# A helical minibinder against a bacterial nucleotidyltransferase domain

The starting design was a 92-residue helical minibinder that lay across two loops of its target, a bacterial nucleotidyltransferase domain-containing protein.

Target sequence: MIDLEEQYISQVREILARHVPACEVRMFGSRVRGTARKYSDIDLAIVGDGPLPDRTVAGLKEAFSESDIPYRVDVVDWRTISPEFRKVIEQQGFEVIGLRVSSQVEGKV

Starting binder: SLALIAANRRAIAIAEGYRAAIDRTKRRLVENGEESPEHQQRAFDQFVRDNPALREDVEKNDVRSLSELYNMLRHPRIRARIALRREEAKLQ

The predicted pose of the binder on its target:
């Protein structure tokens, strides 16, 4: 369950669909762990086939900054963050918010 | 209407000044290797202490970190309230 207002979930999804339509996107952090506070950030990990182009990450950050979403959206590239950070995200849990949500989610990352 | 537009622009400018200061503070913590929860808490407490116009809204909204404060400062009614407090403090 994602602890975020539905209108902002929709805007996040629209921006993700425009910029990274082929990538699974994982929301993690407090809004997934049930510890979100009123003004918590939104934390996203983008899972591409390899490292994302710098322009793609920059475009996402700019799109989120220009949106009506009142929370900072922190975007990380799953392929370039440390193995330790990936392990933390996996152990604490995440929810898929991107377009690659499939019925085959039984496979773990 | 011009007076209201000017007041709103001033409130936005004040809030953006705070948001920039938050970013500088967070950058300084990273540069100094001071990224522990304790360092971040001390930086937040000091930031609010140095900027008393923020105190009431920080308390009302139970804001506990620089990141939360950054996000709170995007809200128009909160920005307007903070700008008024800064003006009142100048008159005293």
């Amino acid at each position: 369950m994602i602890d975020l207002e539905e209108q902002y979930i929709s805007q996040v999804r629209e921006i993700l669909a425009r910029h990274v339509p082929a990538c699974e996107v994982r929301m993690f952090g407090s809004r997934v762990r049930g510890t979100a506070r009123k003004y918590s950030d939104i934390d996203l990990a983008i899972v591409g086939d390899g490292p994302l182009p710098d322009r793609t990450v920059a475009g996402l950050k700019e799109a989120f900054s220009e949106s009506d979403i009142p929370y900072r959206v922190d975007v990380v590239d799953w392929r370039t963050i440390s193995p330790e950070f990936r392990k933390v995200i996996e152990q604490q849990g995440f929810e898929v918010i991107g377009l690659r949500v499939s019925s085959q989610v039984e496979g773990k990352v | 209407s011009l007076a209201l537009i000017a007041a709103n622009r001033r409130a936005i400018a004040i809030a953006e000044g705070y948001r920039a200061a938050i970013d500088r503070t967070k950058r300084r913590l990273v540069e100094n290797g001071e990224e522990s929860p304790e360092h971040q808490q001390r930086a937040f407490d000091q930031f609010v202490r140095d900027n008393p116009a923020l105190r009431e809204d920080v308390e009302k909204n139970d804001v506990r970190s620089l990141s939360e404060l950054y996000n709170m400062l995007r809200h128009p009614r909160i920005r307007a309230r903070i700008a008024l407090r800064r003006e009142e403090a100048k008159l005293q």

Helix 4 of the binder and the residues leading into it supplied most of the interface. Binder D62 and E68 formed salt bridges with target R37, while N61, V63, M72 and H75 gathered around target Y39. Binder N71 bridged the two target loops, and R74 hydrogen-bonded to the backbone of the second. From helix 1, binder D23 paired with target R72.

All structures and outcomes described here were computed, and none has been verified by experiment.

## The connecting loop and its flanking helices

With R to W at position 64, the predicted association with the target deteriorated. This loop arginine had rested against target R37 despite their like charges. Tryptophan removed that repulsion, yet the model found no reliable placement for the mutant, perhaps because a bulky, rigid indole fitted poorly there.

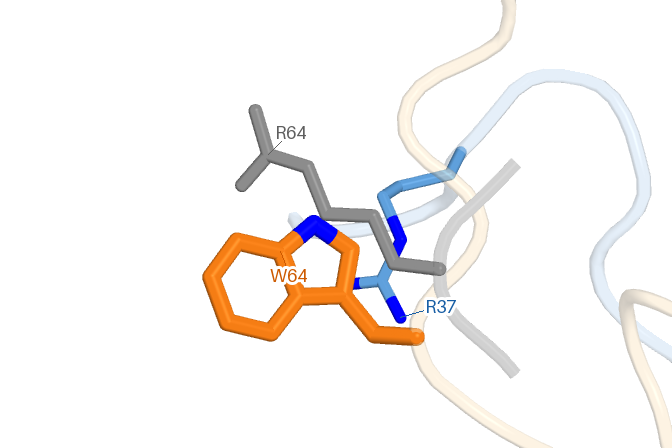
R to W at position 64 beside target R37, with the old side chain in gray, the new one in orange and target residues in blue. Here and below, any dashes link polar atoms that lie close in one sampled model; the text goes by what most predictions agree on, which may be fewer bonds.

The mutant with R to M at position 19 was compared with the starting design, and its predicted binding was judged far better. Neither side chain kept steady contact with the target. Elsewhere, binder R74 gained a hydrogen bond to the backbone of target F64, and both R74 and H75 came to lie against target Y71. The effect was presumably indirect, possibly through the packing of helix 1. This became the best design so far, and M19 was carried forward.

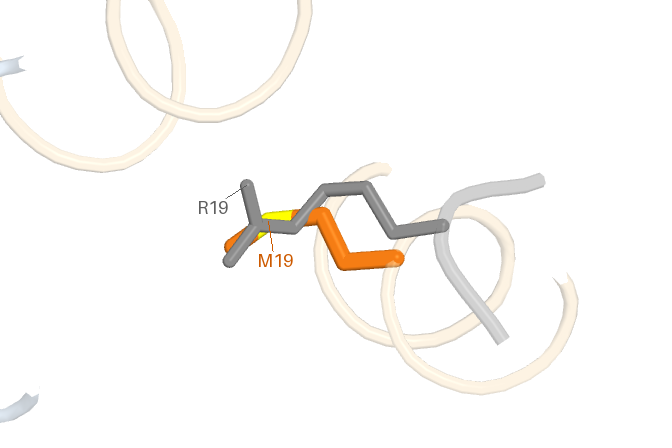
R to M at position 19, with no target residue near enough to draw.

The binder with I to V at position 78 was expected to bind far less avidly than the best design so far. The isoleucine, on helix 4, had leaned on target D68. Valine is only one carbon smaller, but the mutant had no dependable docked position, a larger effect than that contact readily explained.

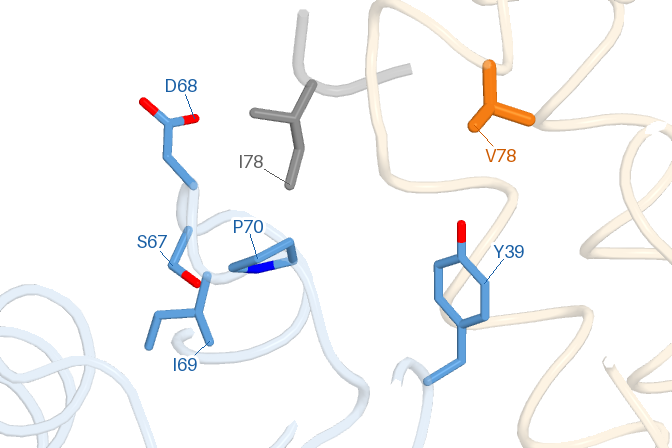
I to V at position 78, overlaid on the earlier pose, with target Y39 and S67 to P70.

Changing R to L at position 81 put the mutant behind the best design so far in the prediction. The arginine had hydrogen-bonded to the backbone of target E66 and S67 and formed a salt bridge with target D68. Leucine, shorter and nonpolar, made no lasting contact. The distant pairing of binder D23 with target R72 also vanished, as did the contacts of binder N61 and V63 with target Y39, suggesting a wider loosening.

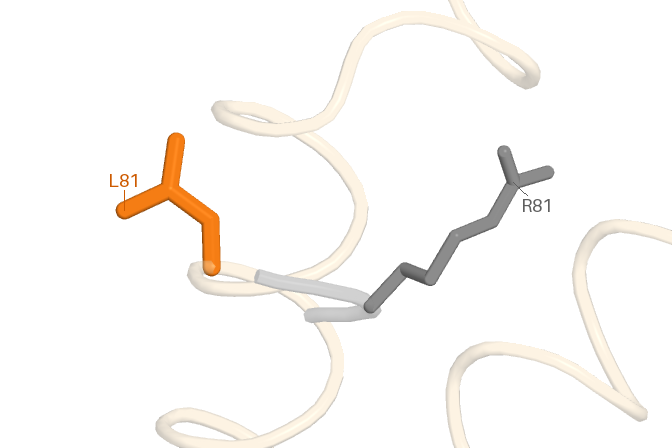
R to L at position 81, with the old binder overlaid on the new pose and no target residue near enough to draw.

## Polar contacts at the center and edges

In the model, N to D at position 71 left the binder much worse at binding. The asparagine had hydrogen-bonded to the backbone of target Y39 and R72 and to target D41, while packing against target Y39 and Y71. Aspartate has nearly the same shape but lacks the amide's donor group and would bring a negative charge beside D41. That mismatch probably explained why no credible complex emerged.

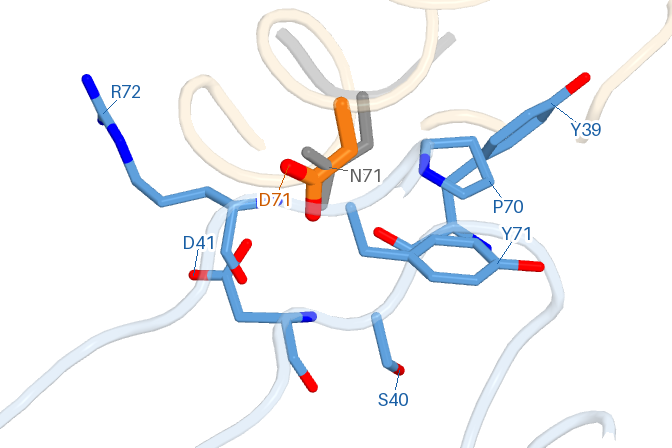
N to D at position 71, overlaid on the earlier pose, with target Y39 to D41 and P70 to R72.

Given D to E at position 23, the model expected greatly diminished binding. The aspartate had formed a salt bridge with target R72. Glutamate kept the charge and added a methylene, yet the mutant could not be placed reliably, suggesting that reach mattered as well as charge.

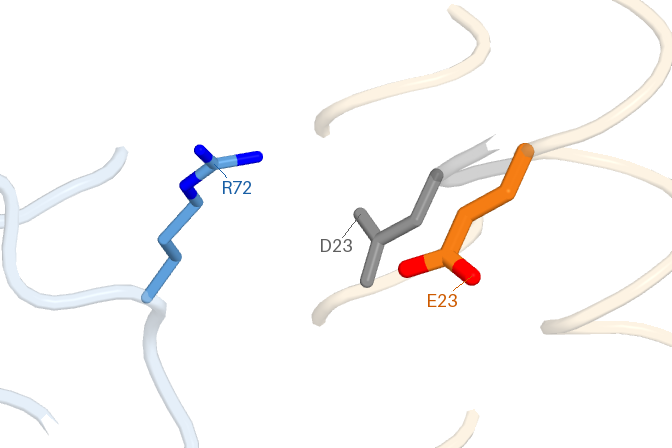
D to E at position 23 beside target R72.

With R to K at position 77, the modelled association deteriorated sharply. The arginine had only grazed target S65, and lysine preserved its charge. Even so, the mutant's position on the target became uncertain, a result the contacts did not explain.

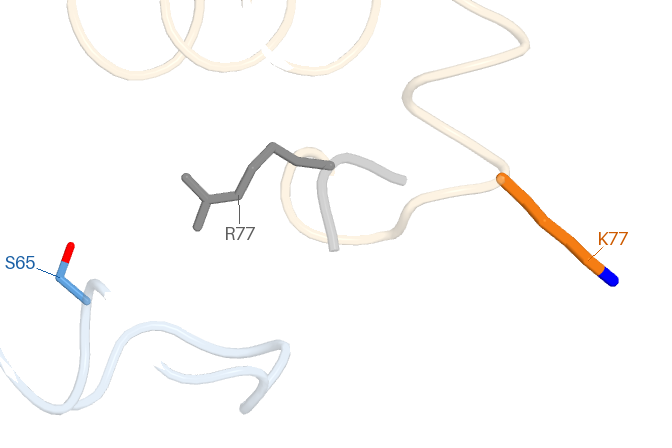
R to K at position 77, overlaid on the earlier pose, with target S65.

## Around target R37, Y39 and D41

The mutant with R to H at position 64 was judged about equivalent to the best design so far in predicted binding. Histidine still packed against target R37 and replaced the like-charge encounter with a hydrogen bond. The apparently friendlier chemistry brought no clear gain, and R64 stayed.

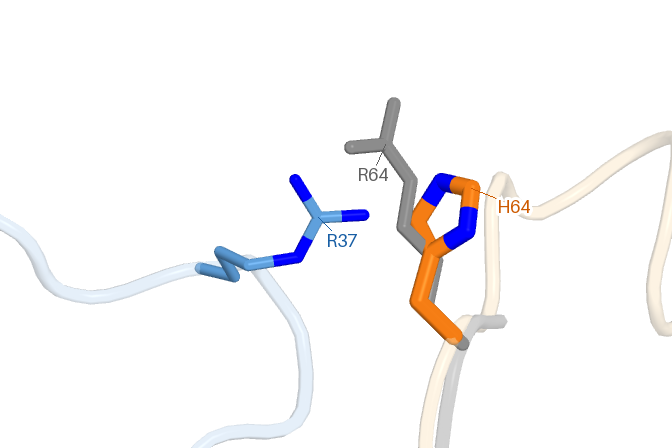
R to H at position 64 beside target R37.

The binder with N to S at position 71 was predicted to bind much less avidly. Serine retained the hydrogen bonds to the backbone of target Y39 and R72 and the packing on Y39, but lost touch with target D41 and Y71. A new hydrogen bond from binder H75 to the backbone of target P70 did not compensate. The hydroxyl seemed too short to do all the work of the amide.

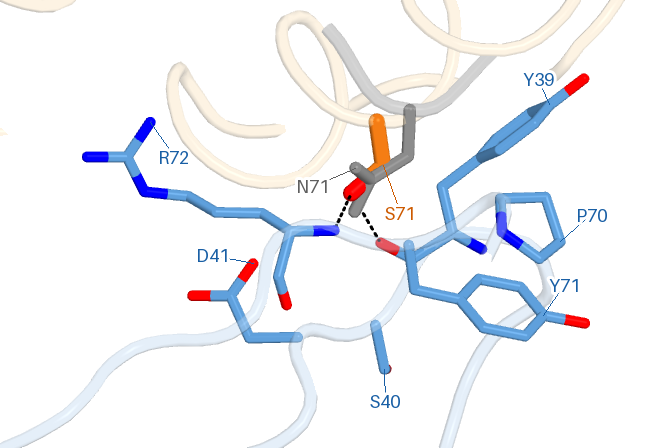
N to S at position 71 among target Y39 to D41 and P70 to R72.

With E to D at position 68, the mutant came out far behind in the calculation. Glutamate had formed a salt bridge with target R37 and packed against both R37 and Y39. Aspartate kept the bridge and the Y39 contact but no longer lay along R37, so the extra methylene appeared to provide useful packing.

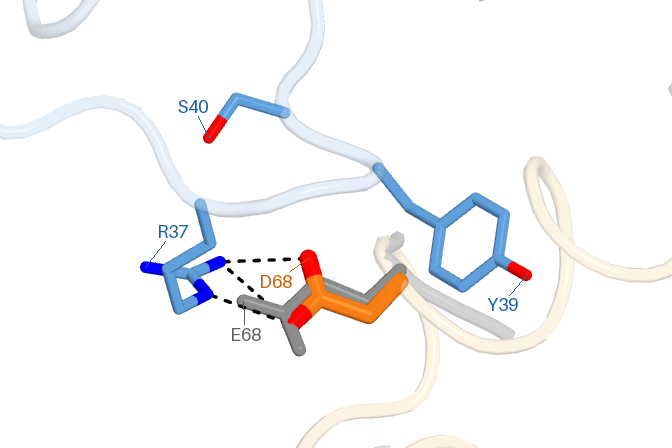
E to D at position 68 with target R37, Y39 and S40.

In the model, N to W at position 71 made the binder far worse at binding, and no trustworthy arrangement of the complex was found. An indole was probably too large for the space between the target's loops and could not reproduce the amide's hydrogen bonds. Together with the aspartate and serine mutants, this pointed to a site selective for both size and polarity.

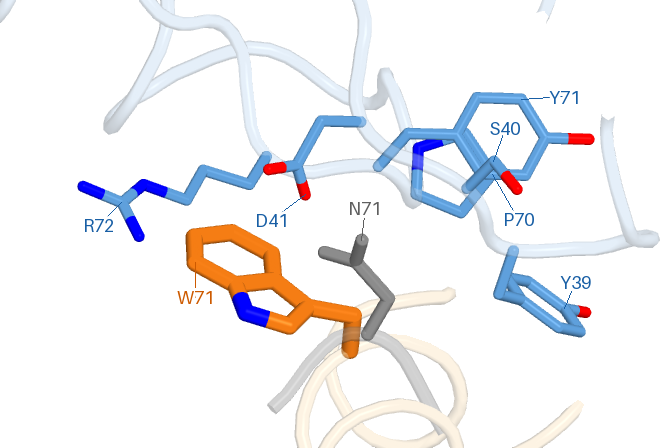
N to W at position 71 among target Y39 to D41 and P70 to R72.

Given S to T at position 67, the expected binding was greatly diminished. This binder serine on helix 4 had only brushed target Y39 and D41, yet the mutant failed to dock convincingly. Threonine's added methyl may have crowded the site or suited the helix less well, though such light contacts left the cause open.

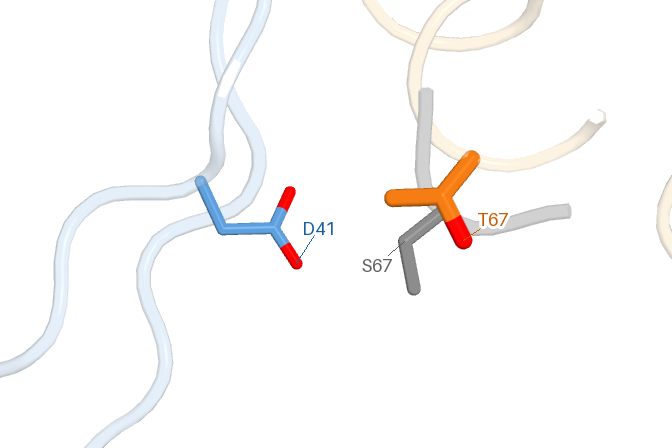
S to T at binder position 67 beside target D41.

With R to E at position 64, the predicted association deteriorated greatly. Glutamate packed against target R37 and turned the repulsion into a salt bridge. However, binder R74 lost its hydrogen bonds to the backbone of target F64, S65 and S67, while gaining one to that of target Y71. The local attraction seemed to come at the expense of the fit elsewhere. Across the mutants at this position, removing the positive charge had never been enough to help.

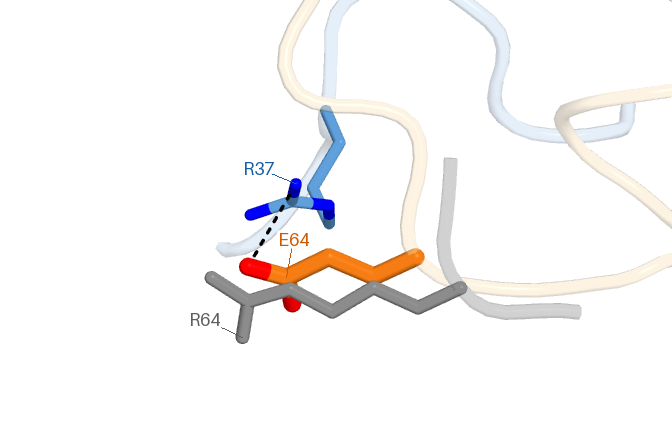
R to E at position 64 beside target R37.

## Along helix 4

The mutant with I to F at position 78 was judged roughly equivalent in computed binding. The binder shifted, and the ring only skimmed target Y39, whereas isoleucine had rested on target D68. Binder S67 and H75 gained hydrogen bonds to target D41 and Y71, respectively. Meanwhile, binder D23 lost its salt bridge to target R72, and N61 and D62 lost hydrogen bonds to target Y39 and R37. The exchanges apparently balanced, and the mutation was not kept.

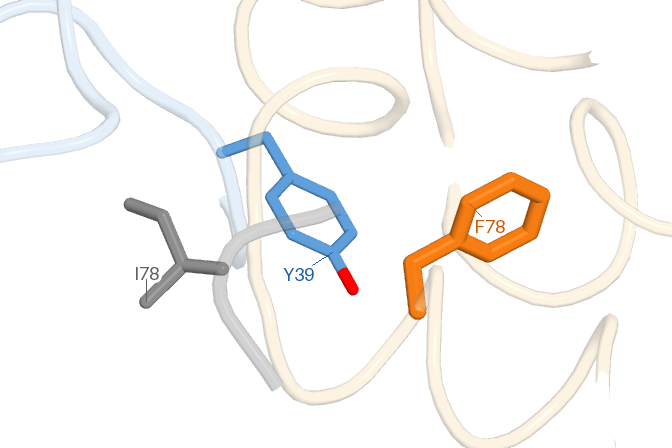
I to F at position 78, with the old binder overlaid on the new pose and target Y39 drawn.

The binder with E to M at position 68 was expected to bind far less avidly. Methionine offered length for packing against target R37 and Y39 but no charge for the salt bridge, and the model settled on no clear binding mode. Taken with the aspartate mutant, this suggested that the position needed both reach and negative charge.

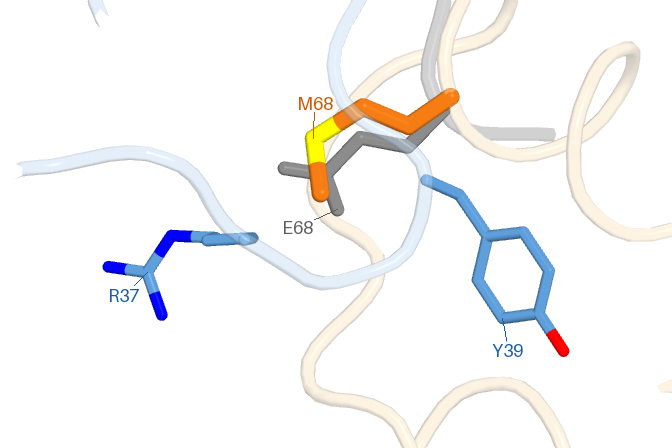
E to M at position 68 with target R37 and Y39.

Changing R to L at position 85 left the mutant far behind in the prediction. The salt bridge to target D68 disappeared, and leucine found no stable partner. As with leucine at position 81, binder D23 parted from target R72, and binder N61 and V63 lost contacts with target Y39. This end of the helix appeared to steady the whole interface.

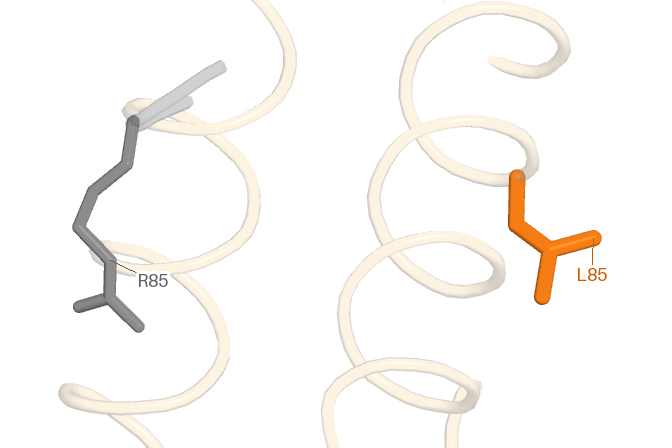
R to L at position 85, with the old binder overlaid on the new pose and no target residue near enough to draw.

In the model, P to A at position 76 left the binder better at binding. Neither residue touched the target consistently. Proline lacks the backbone NH used in helical hydrogen bonding, so alanine may have regularized helix 4 beside the interface residues R74 and H75. A76 joined M19 in the best design so far.

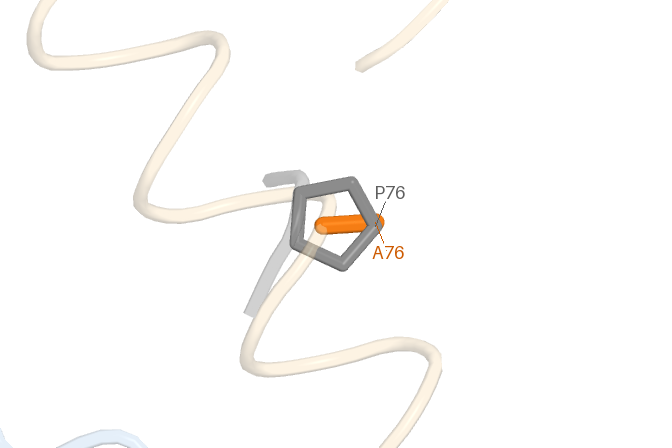
P to A at position 76, with no target residue near enough to draw.

Given I to V at position 78, now alongside A76, the model expected improved binding, and the mutation was kept. Valine packed against target D68 and P70, as isoleucine had in this background, while binder R81 lost its salt bridge to D68. These contacts did not explain the gain. The same mutation had been strongly unfavorable with proline at position 76, so its effect appeared to depend on the surrounding helix.

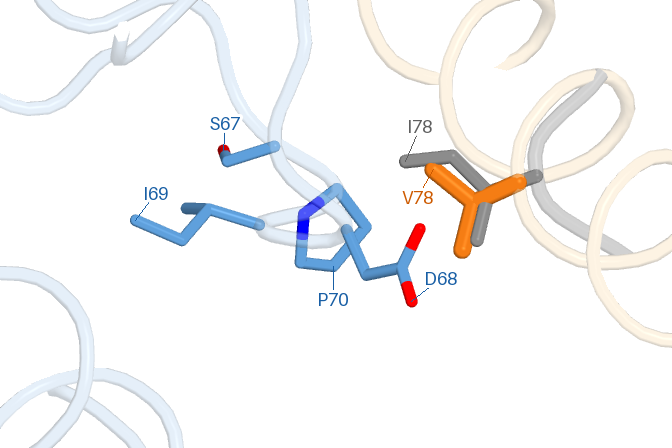
I to V at position 78 with target S67, D68, I69 and P70.

## What the target asks of a binder

The best design overall carried R to M at position 19, P to A at position 76 and I to V at position 78. It had a confidently modelled interface and was predicted to bind far better than the starting design.

Final binder: SLALIAANRRAIAIAEGYMAAIDRTKRRLVENGEESPEHQQRAFDQFVRDNPALREDVEKNDVRSLSELYNMLRHARVRARIALRREEAKLQ

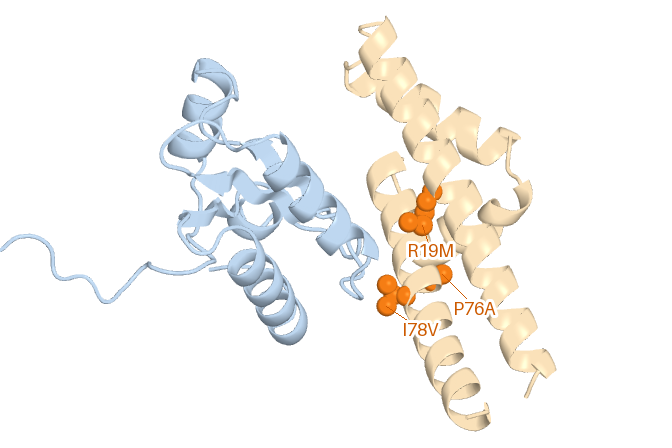
The final complex, with the target in pale blue, the binder in pale orange and the side chains that differ from the start as orange spheres.

The predictions favored a precisely fitted polar core: asparagine at binder position 71 to link target Y39, D41 and R72, glutamate at 68 to pair with and lie along target R37, and aspartate at 23 to meet target R72. Binder arginines at 81 and 85 held the target's E66 to D68 stretch. Binder R74 along the target backbone and the cluster around target Y39 completed the interface, although they were not mutated.

Away from direct contact, the model preferred methionine at binder position 19 and alanine at 76, and valine at 78 helped only with that alanine present. Position 64 accepted arginine or histidine. The predictions argued against tryptophan or glutamate there, against leucine in place of the D68-facing arginines, and against resizing the core polar side chains or replacing binder S67 and R77 with their close relatives.